# Side-chain swaps in a nanobody against an NTPase

The target is an NTPase from Euryarchaeota.

Target sequence: MIIVITGEKHVGKTTVLKKIIENLGKDIFGVISESFNDGFWVEDLNTKEKRVLASKNKIGFKLRGYYFDPEVIKFVKKALERKGEILVYDEIGYLEMNGFIDVFKYLKKNSIVIVRKDILKDVLKKMDEYKVFTVTKKNRNVIANKILELCNNIF

Starting nanobody, numbered sequentially along the chain: QWQLVESGGGLVQAGGSLRLSCTASGFTFEDANMGWYRQTAGNEREWVAFILVGGTTLYADSVKGRFTISRDNAKNTVYLQMNSLKPEDTAVYYCAAQVGLFFSISVEDVDYWGQGTPVTVSS

Backbone model:
Amino acid sequence: MIIVITGEKHVGKTTVLKKIIENLGKDIFGVISESFNDGFWVEDLNTKEKRVLASKNKIGFKLRGYYFDPEVIKFVKKALERKGEILVYDEIGYLEMNGFIDVFKYLKKNSIVIVRKDILKDVLKKMDEYKVFTVTKKNRNVIANKILELCNNIF
Amino acid sequence: QWQLVESGGGLVQAGGSLRLSCTASGFTFEDANMGWYRQTAGNEREWVAFILVGGTTLYADSVKGRFTISRDNAKNTVYLQMNSLKPEDTAVYYCAAQVGLFFSISVEDVDYWGQGTPVTVSS
């Protein structure tokens, strides 16, 4: 079963995800991402190591106005290959849909993923069983508990 | 006191079009995932199309490219525009609402059902 978290940019999806994983009580693995002024960090949830995933520095390949270092792709792949009960992946976006990281082969385990809103329909076509939660400013203070309740019932 | 009222069903020749409407009351429409299922005699209800909170639209493969779902939050109404209709589209069409903060295509996760509106597509 895949739990899909989506919503508008900057609505608080990563904050909701952090609340869930802090209270889940299961072995988790994978990555989370956060934006900064000129790019995005990615963090390995097991080692707590962080890397610049995307930036305005002209190093690596360009995708949608950001540059990606191929070494960070290897970093993410290593995080995906770890052992654990629940895969956490923040965020499935254009990097994954363009095939630089084949995240979908790992989603056969119980998973919690953040998906960019604008590609949600294309991402869901690659999934068999899922439940989609749309985070809004109205629900963001309660939706984490609802997701956690569901995870405790089905994971 | 929720209510879902479908309209727009009927008899149409193959290749024709129909527009289904579903007007909702008794819950906060803009916070609901709204959709359509259909059922033929002796079979389970099958998912047709959904429009999620936030506006994302989803379609079953059998209707993709022919059907279009939309919503008007000001009128508490969801629409299904059905074009290029085939005899295989003959069914009772049900409006569906999911108000429990998540979307799933599973029949068991639908919170509210309409009464159904019959659609017959003749050859």

All structures and changes in binding described here are computed predictions, and none has been confirmed by measurement.

## Phe103Trp

What does Phe103Trp, in CDR3, do to binding?

Prediction: It greatly weakens binding. The binder's Phe103 rests against target Tyr130 and Val132, and its backbone hydrogen-bonds to that of Val132. With tryptophan, the nanobody has no reliable modelled placement, which suggests that the larger ring fits poorly. The starting design remains the running best.

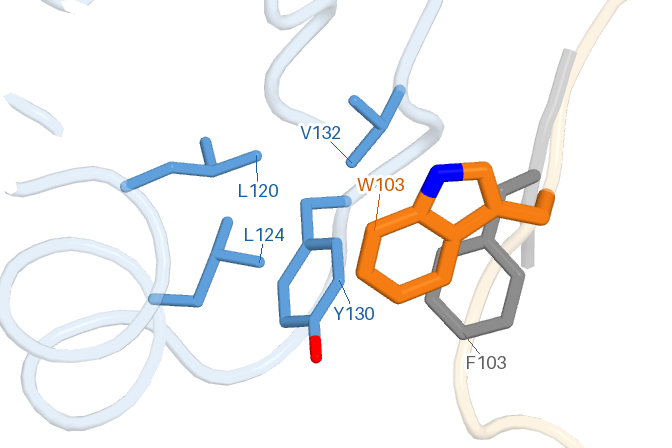
Phe103Trp, with the old side chain in gray, the new one in orange, and target Leu120, Leu124, Tyr130 and Val132 in blue. In every panel, a dashed line is a polar contact in that particular model; the text follows the consensus of the predictions, so the two can differ.

## Val53Ser

Would replacing the running best with the Val53Ser variant improve our hit against the target?

Prediction: No, it is a setback. Val53 in CDR2 leans on target Thr134, whereas serine makes no lasting contact. The smaller, polar side chain probably lacks the nonpolar surface needed to sit against that threonine. Valine stays.

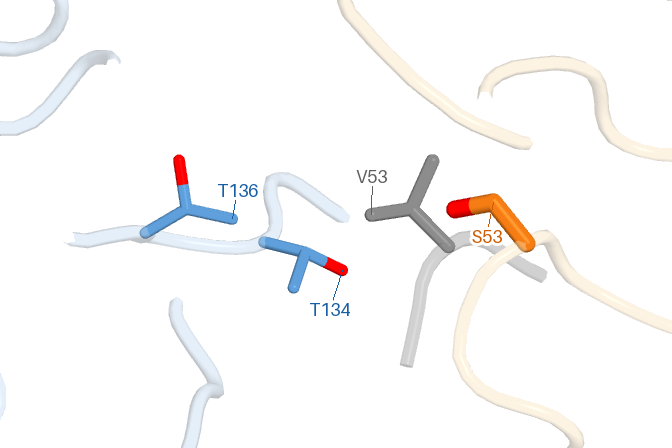
Val53Ser beside target Thr134 and Thr136.

## Thr28Gln

What does Thr28Gln do to the binder's affinity for the target?

Prediction: Nothing meaningful; computed affinity holds steady. Thr28 in CDR1 only grazes target Lys138, and glutamine finds no consistent partner. Little is lost or gained, and the swap is not kept.

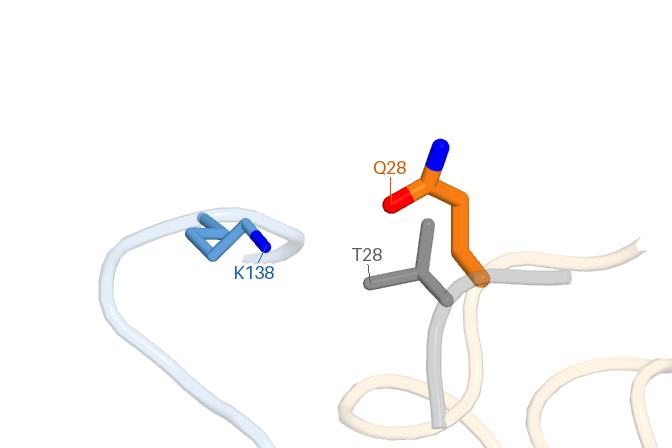
Thr28Gln near target Lys138.

## Thr28Asp+Phe102Tyr

What does Thr28Asp+Phe102Tyr do to binding?

Prediction: It strengthens binding. The binder's Asp28 turns a glancing contact with target Lys138 into a salt bridge. In CDR3, Tyr102 lies against target Lys131 and Phe133, just as phenylalanine does. The new charge pair is an attractive explanation, but this variant cannot separate the two swaps. Both enter the running best.

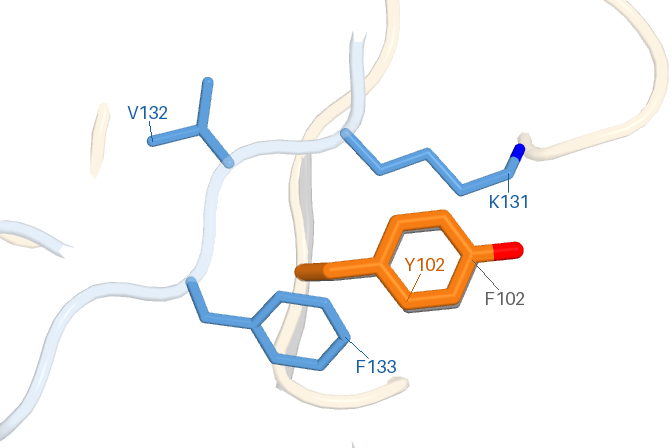
Phe102Tyr with target Lys131, Val132 and Phe133.

## Phe103Val

Would the Phe103Val variant improve on the running best?

Prediction: No, it is a large setback. Without the binder's ring against target Tyr130 and Val132, no dependable bound arrangement emerges. Valine is hydrophobic too, but it is short and branches close to the backbone, so it probably cannot cover the same surface. Phe103 stays.

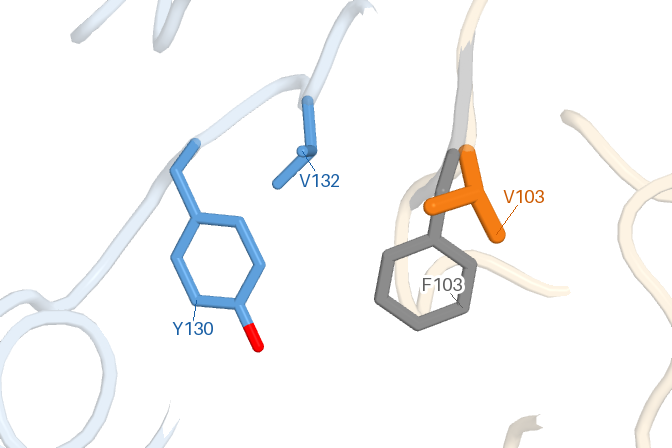
Phe103Val beside target Tyr130 and Val132.

## Phe103Trp, with Asp28 and Tyr102 in place

What does Phe103Trp do to affinity now that the running best carries Asp28 and Tyr102?

Prediction: It lowers affinity sharply. The modelled complex again becomes uncertain when tryptophan replaces the phenyl ring beside target Tyr130 and Val132. The gain made elsewhere apparently cannot offset a poor fit here, and the swap is dropped.

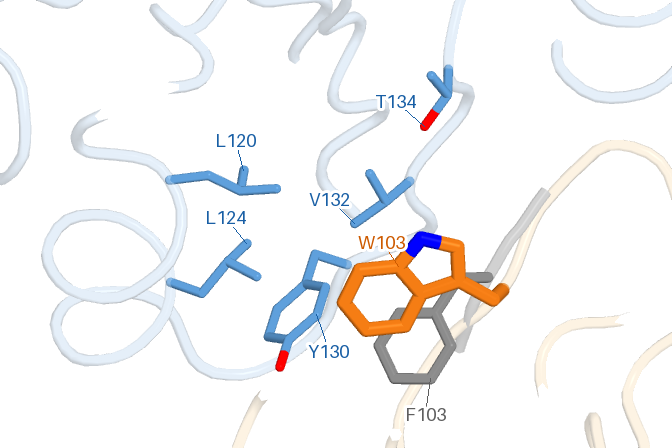
Phe103Trp among target Leu120, Leu124, Tyr130, Val132 and Thr134.

## Thr56Phe

What does Thr56Phe do to binding?

Prediction: It severely weakens binding. Thr56 in CDR2 touches Leu120 on a target helix, while the phenylalanine variant cannot be placed with confidence. A leucine would ordinarily welcome a nonpolar neighbour, so the likely trouble is the size of the ring. The running best is unchanged.

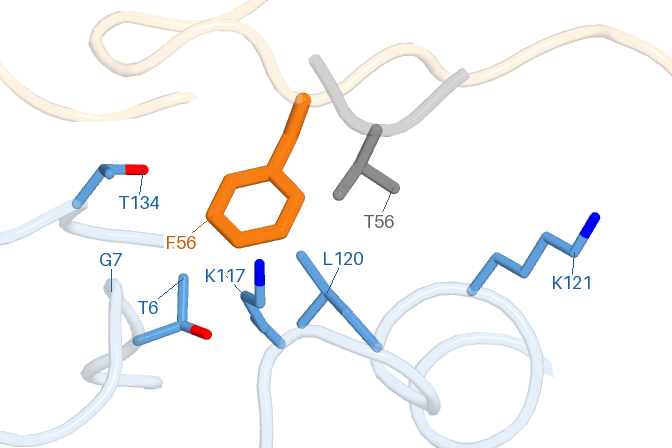
Thr56Phe with nearby target residues, including Lys117, Leu120 and Lys121.

## Gly54Trp

Would trading the running best for the Gly54Trp variant improve our hit?

Prediction: No, it is a major setback. Gly54 in CDR2 hydrogen-bonds through its backbone to target Lys117. With tryptophan there is no convincing model of the complex. So large a side chain may crowd the target or distort the loop, and glycine is retained.

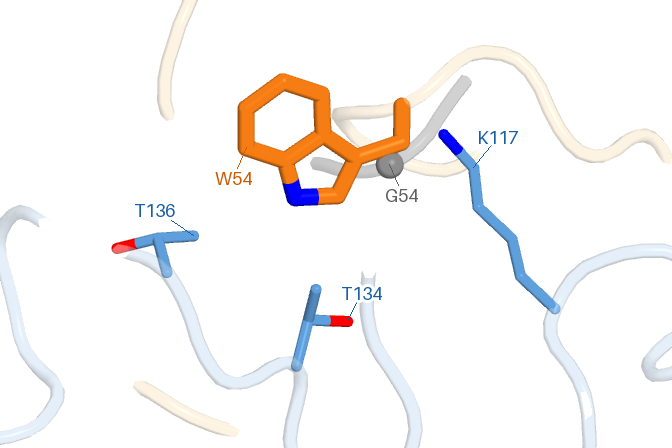
Gly54Trp near target Lys117, Thr134 and Thr136.

## Gly54Asp+Phe103Trp

What does Gly54Asp+Phe103Trp do to the binder's affinity?

Prediction: It lowers affinity greatly. The binder's Asp54 forms a salt bridge with target Lys117. Its Trp103 keeps the packing and backbone bond with target Val132 but exchanges Tyr130 for Leu124.

Contacts shift elsewhere too. Binder Asp61 pairs with target Lys125, and binder Leu101 and Tyr102 reach target Phe133 and Leu150, respectively. Meanwhile, Asp28 and Asp31 in CDR1 both lose hold of target Lys138. Tryptophan is the likelier culprit, given its effect alone, and the new contacts seem not to repay what is lost. Neither swap is kept.

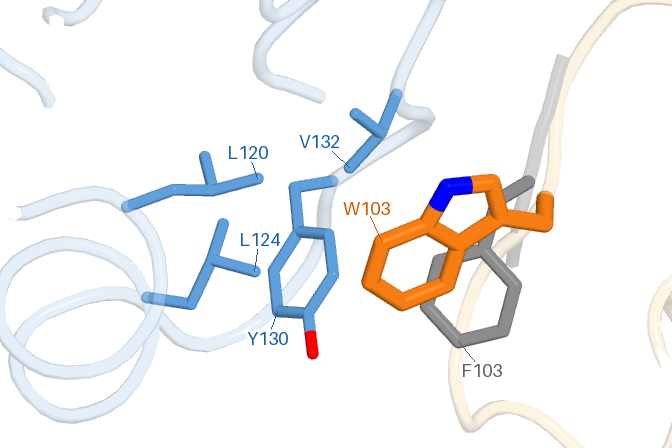
The Phe103Trp swap of this pair, with target Leu120, Leu124, Tyr130 and Val132.

## Phe103Tyr

What does Phe103Tyr do to binding?

Prediction: Nothing notable; binding is expected to hold steady. Tyrosine preserves the packing against target Tyr130 and Val132, along with the backbone hydrogen bond. The site appears to suit a single six-membered aromatic ring, with no evident benefit from a hydroxyl. The running best keeps Phe103.

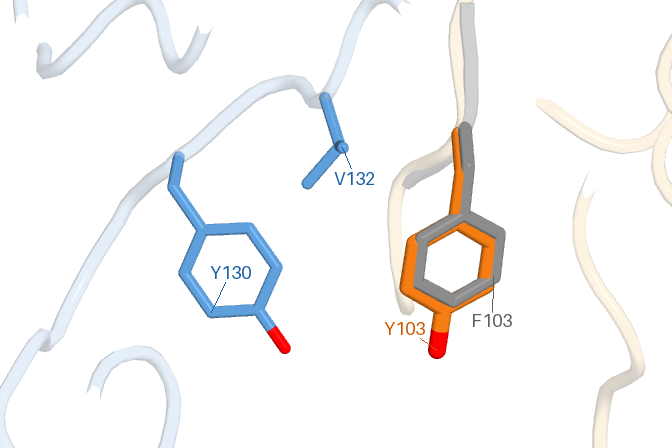
Phe103Tyr beside target Tyr130 and Val132.

## Gly54Asp+Ser106Arg

Would the Gly54Asp+Ser106Arg variant be a better hit than the running best?

Prediction: No, it is a lateral change. Binder Asp54 forms a salt bridge with target Lys117 and presses against that lysine and Thr134, but it also approaches the target's negatively charged Glu8. In CDR3, Ser106 has no stable contact, and arginine there brings a positive charge near target Lys131.

Further away, binder Asp61 pairs with target Lys125, while binder Lys64 nears the like charge of target Lys121. The binder's Thr56 loses contact with target Leu120, as does its Phe103 with target Tyr130. Gains and penalties plausibly cancel, though neither swap's own effect is isolated. Neither is carried forward.

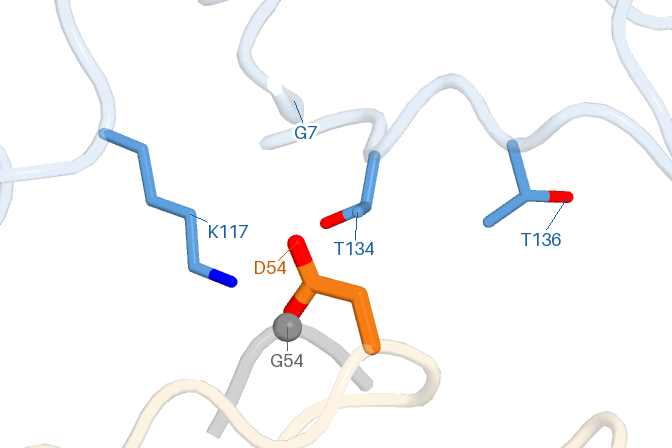
Gly54Asp among target Gly7, Lys117, Thr134 and Thr136.

## Thr56Val

What does Thr56Val do to affinity for the target?

Prediction: It raises affinity. Valine has nearly the shape of threonine, with a methyl in place of the hydroxyl. It keeps the contact with target Leu120 and adds packing against target Lys117, whose side chain is largely hydrocarbon. Together with Thr56Phe, this suggests that the position rewards nonpolar character as long as the side chain stays compact. Val56 joins the running best.

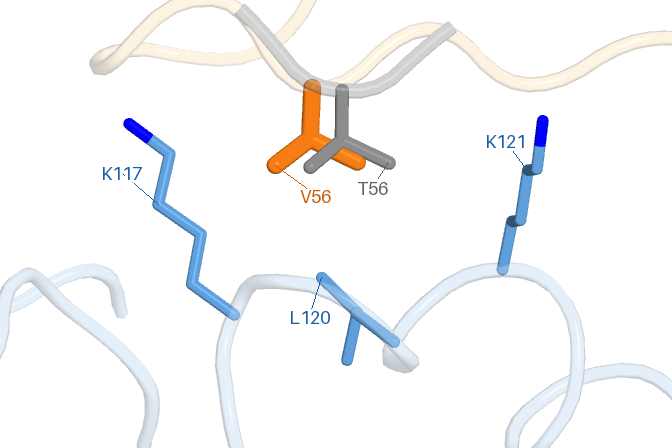
Thr56Val beside target Lys117, Leu120 and Lys121.

## Asp31Trp

What does Asp31Trp do to binding?

Prediction: It weakens binding by a wide margin. Asp31 in CDR1 both lies against target Lys138 and forms a salt bridge with it. Tryptophan touches target Lys138 and Asn139 but has no charge to offer, and the bridge from binder Asp28 disappears as well. Packing seems a poor substitute for charge pairing at this target loop. Asp31 stays.

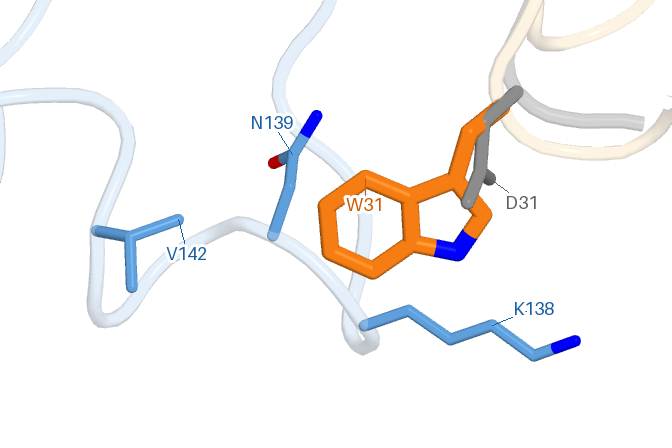
Asp31Trp near target Lys138, Asn139 and Val142.

## Tyr102Phe

Would the Tyr102Phe variant, which restores the starting residue, improve our hit?

Prediction: No, it is a setback. Either ring sits against target Lys131 and Phe133, so the contacts do not explain the difference. The variant does isolate binder position 102, however: tyrosine is favored with Asp28 present, so the earlier joint gain cannot simply be assigned to the salt bridge. Tyr102 is retained.

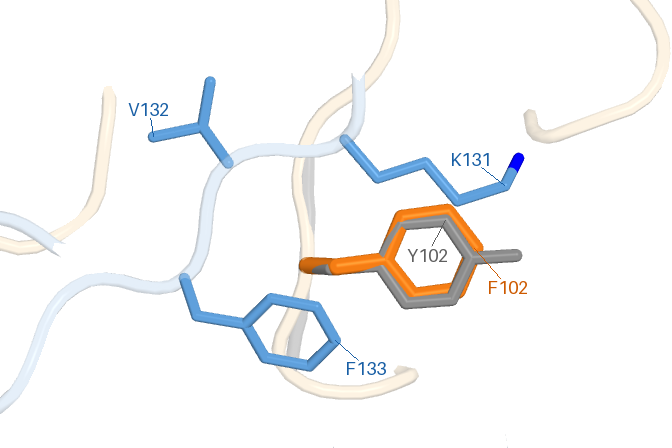
Tyr102Phe with target Lys131, Val132 and Phe133.

## Phe103Asp

What does Phe103Asp do to the binder's affinity?

Prediction: It lowers affinity steeply. A short, charged side chain replaces the ring that covers target Tyr130 and Val132, and no trustworthy binding geometry remains. Aspartate probably forfeits that packing and is costly to shield from water against a largely nonpolar patch. The swap is discarded.

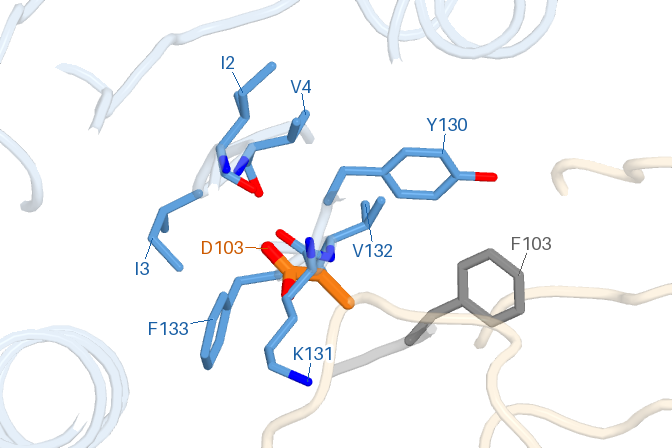
The Phe103Asp variant laid onto the earlier design's pose, with target Ile2 to Val4 and Tyr130 to Phe133.

## Leu52Pro+Asp109Asn

What does Leu52Pro+Asp109Asn do to binding?

Prediction: It greatly weakens binding. Leu52 in CDR2 only brushes target Leu120 and Val132, while Asp109 in CDR3 forms a salt bridge with target Lys131. With both swapped, the nanobody's position on the target is uncertain. Proline may disturb the CDR2 backbone, and asparagine removes the charge that the bridge needs. Either or both could be responsible, and neither is kept.

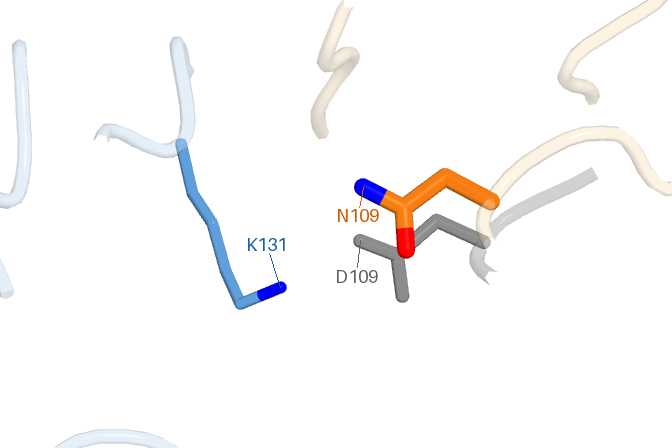
Asp109Asn near target Lys131.

## Ile105Pro

Would replacing the running best with the Ile105Pro variant improve our hit?

Prediction: Yes, it is an improvement. Ile105 in CDR3 scarcely reaches target Tyr130, whereas proline settles against it. Proline often packs well with aromatic rings, and its restricted backbone may also steady the loop. The gain comes despite the loss of a salt bridge between binder Glu30 and target Lys138. Pro105 is carried forward.

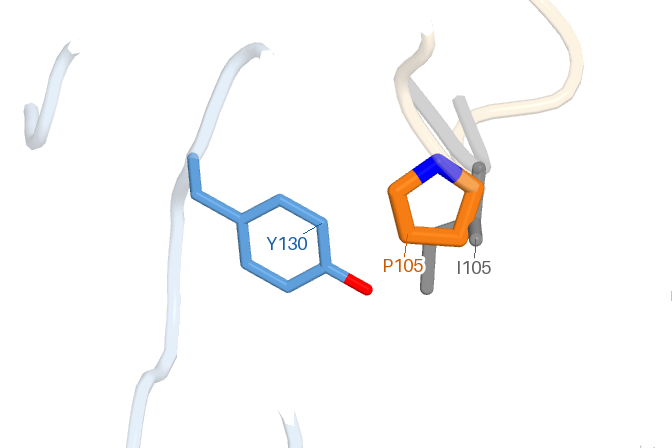
Ile105Pro beside target Tyr130.

## Thr28Asp+Thr56Val+Phe102Tyr+Ile105Pro

The best design overall combines these four swaps. It is predicted to bind far better than the starting nanobody, and its interface is modelled with confidence.

Final sequence: QWQLVESGGGLVQAGGSLRLSCTASGFDFEDANMGWYRQTAGNEREWVAFILVGGVTLYADSVKGRFTISRDNAKNTVYLQMNSLKPEDTAVYYCAAQVGLYFSPSVEDVDYWGQGTPVTVSS

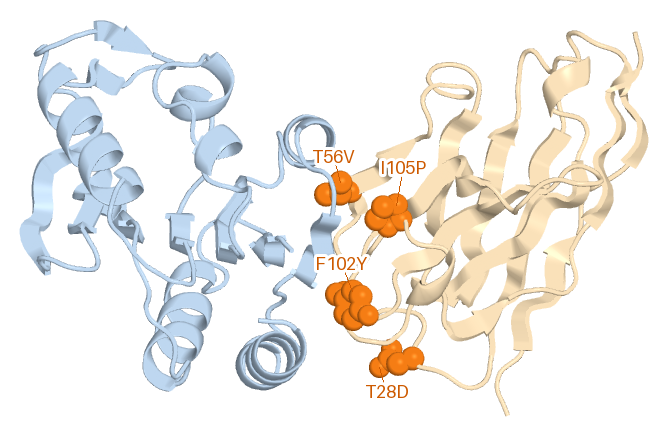
The whole final complex, with the target in pale blue, the binder in pale orange and the side chains that differ from the start as orange spheres.

## What this target wants from a binder

Along the target strand from Tyr130 to Phe133, the predictions favor a CDR3 that combines backbone hydrogen bonding with ring packing. That means phenylalanine or tyrosine at binder position 103, tyrosine at 102 and proline at 105. Binder Leu101 adds packing against target Phe133 and Lys146, and binder Asp109 pairs with target Lys131, though neither is tested alone.

In CDR2, they favor compact, nonpolar side chains: Val53 against target Thr134, and Val56 against target Lys117 and Leu120. Binder Gly54 supplies a backbone hydrogen bond to that lysine, and binder Leu58, never varied, rests on target Lys121 and Leu124. In CDR1, they favor negative charge facing target Lys138, with firmer evidence for the binder's Asp31 than for its Asp28.

The predictions argue against bulky aromatics at binder positions 31, 54 and 56, serine at 53, the Leu52Pro+Asp109Asn pair, and tryptophan, valine or aspartate at 103. They also suggest that a new salt bridge may bring no net gain when it comes with lost packing or like charges close together.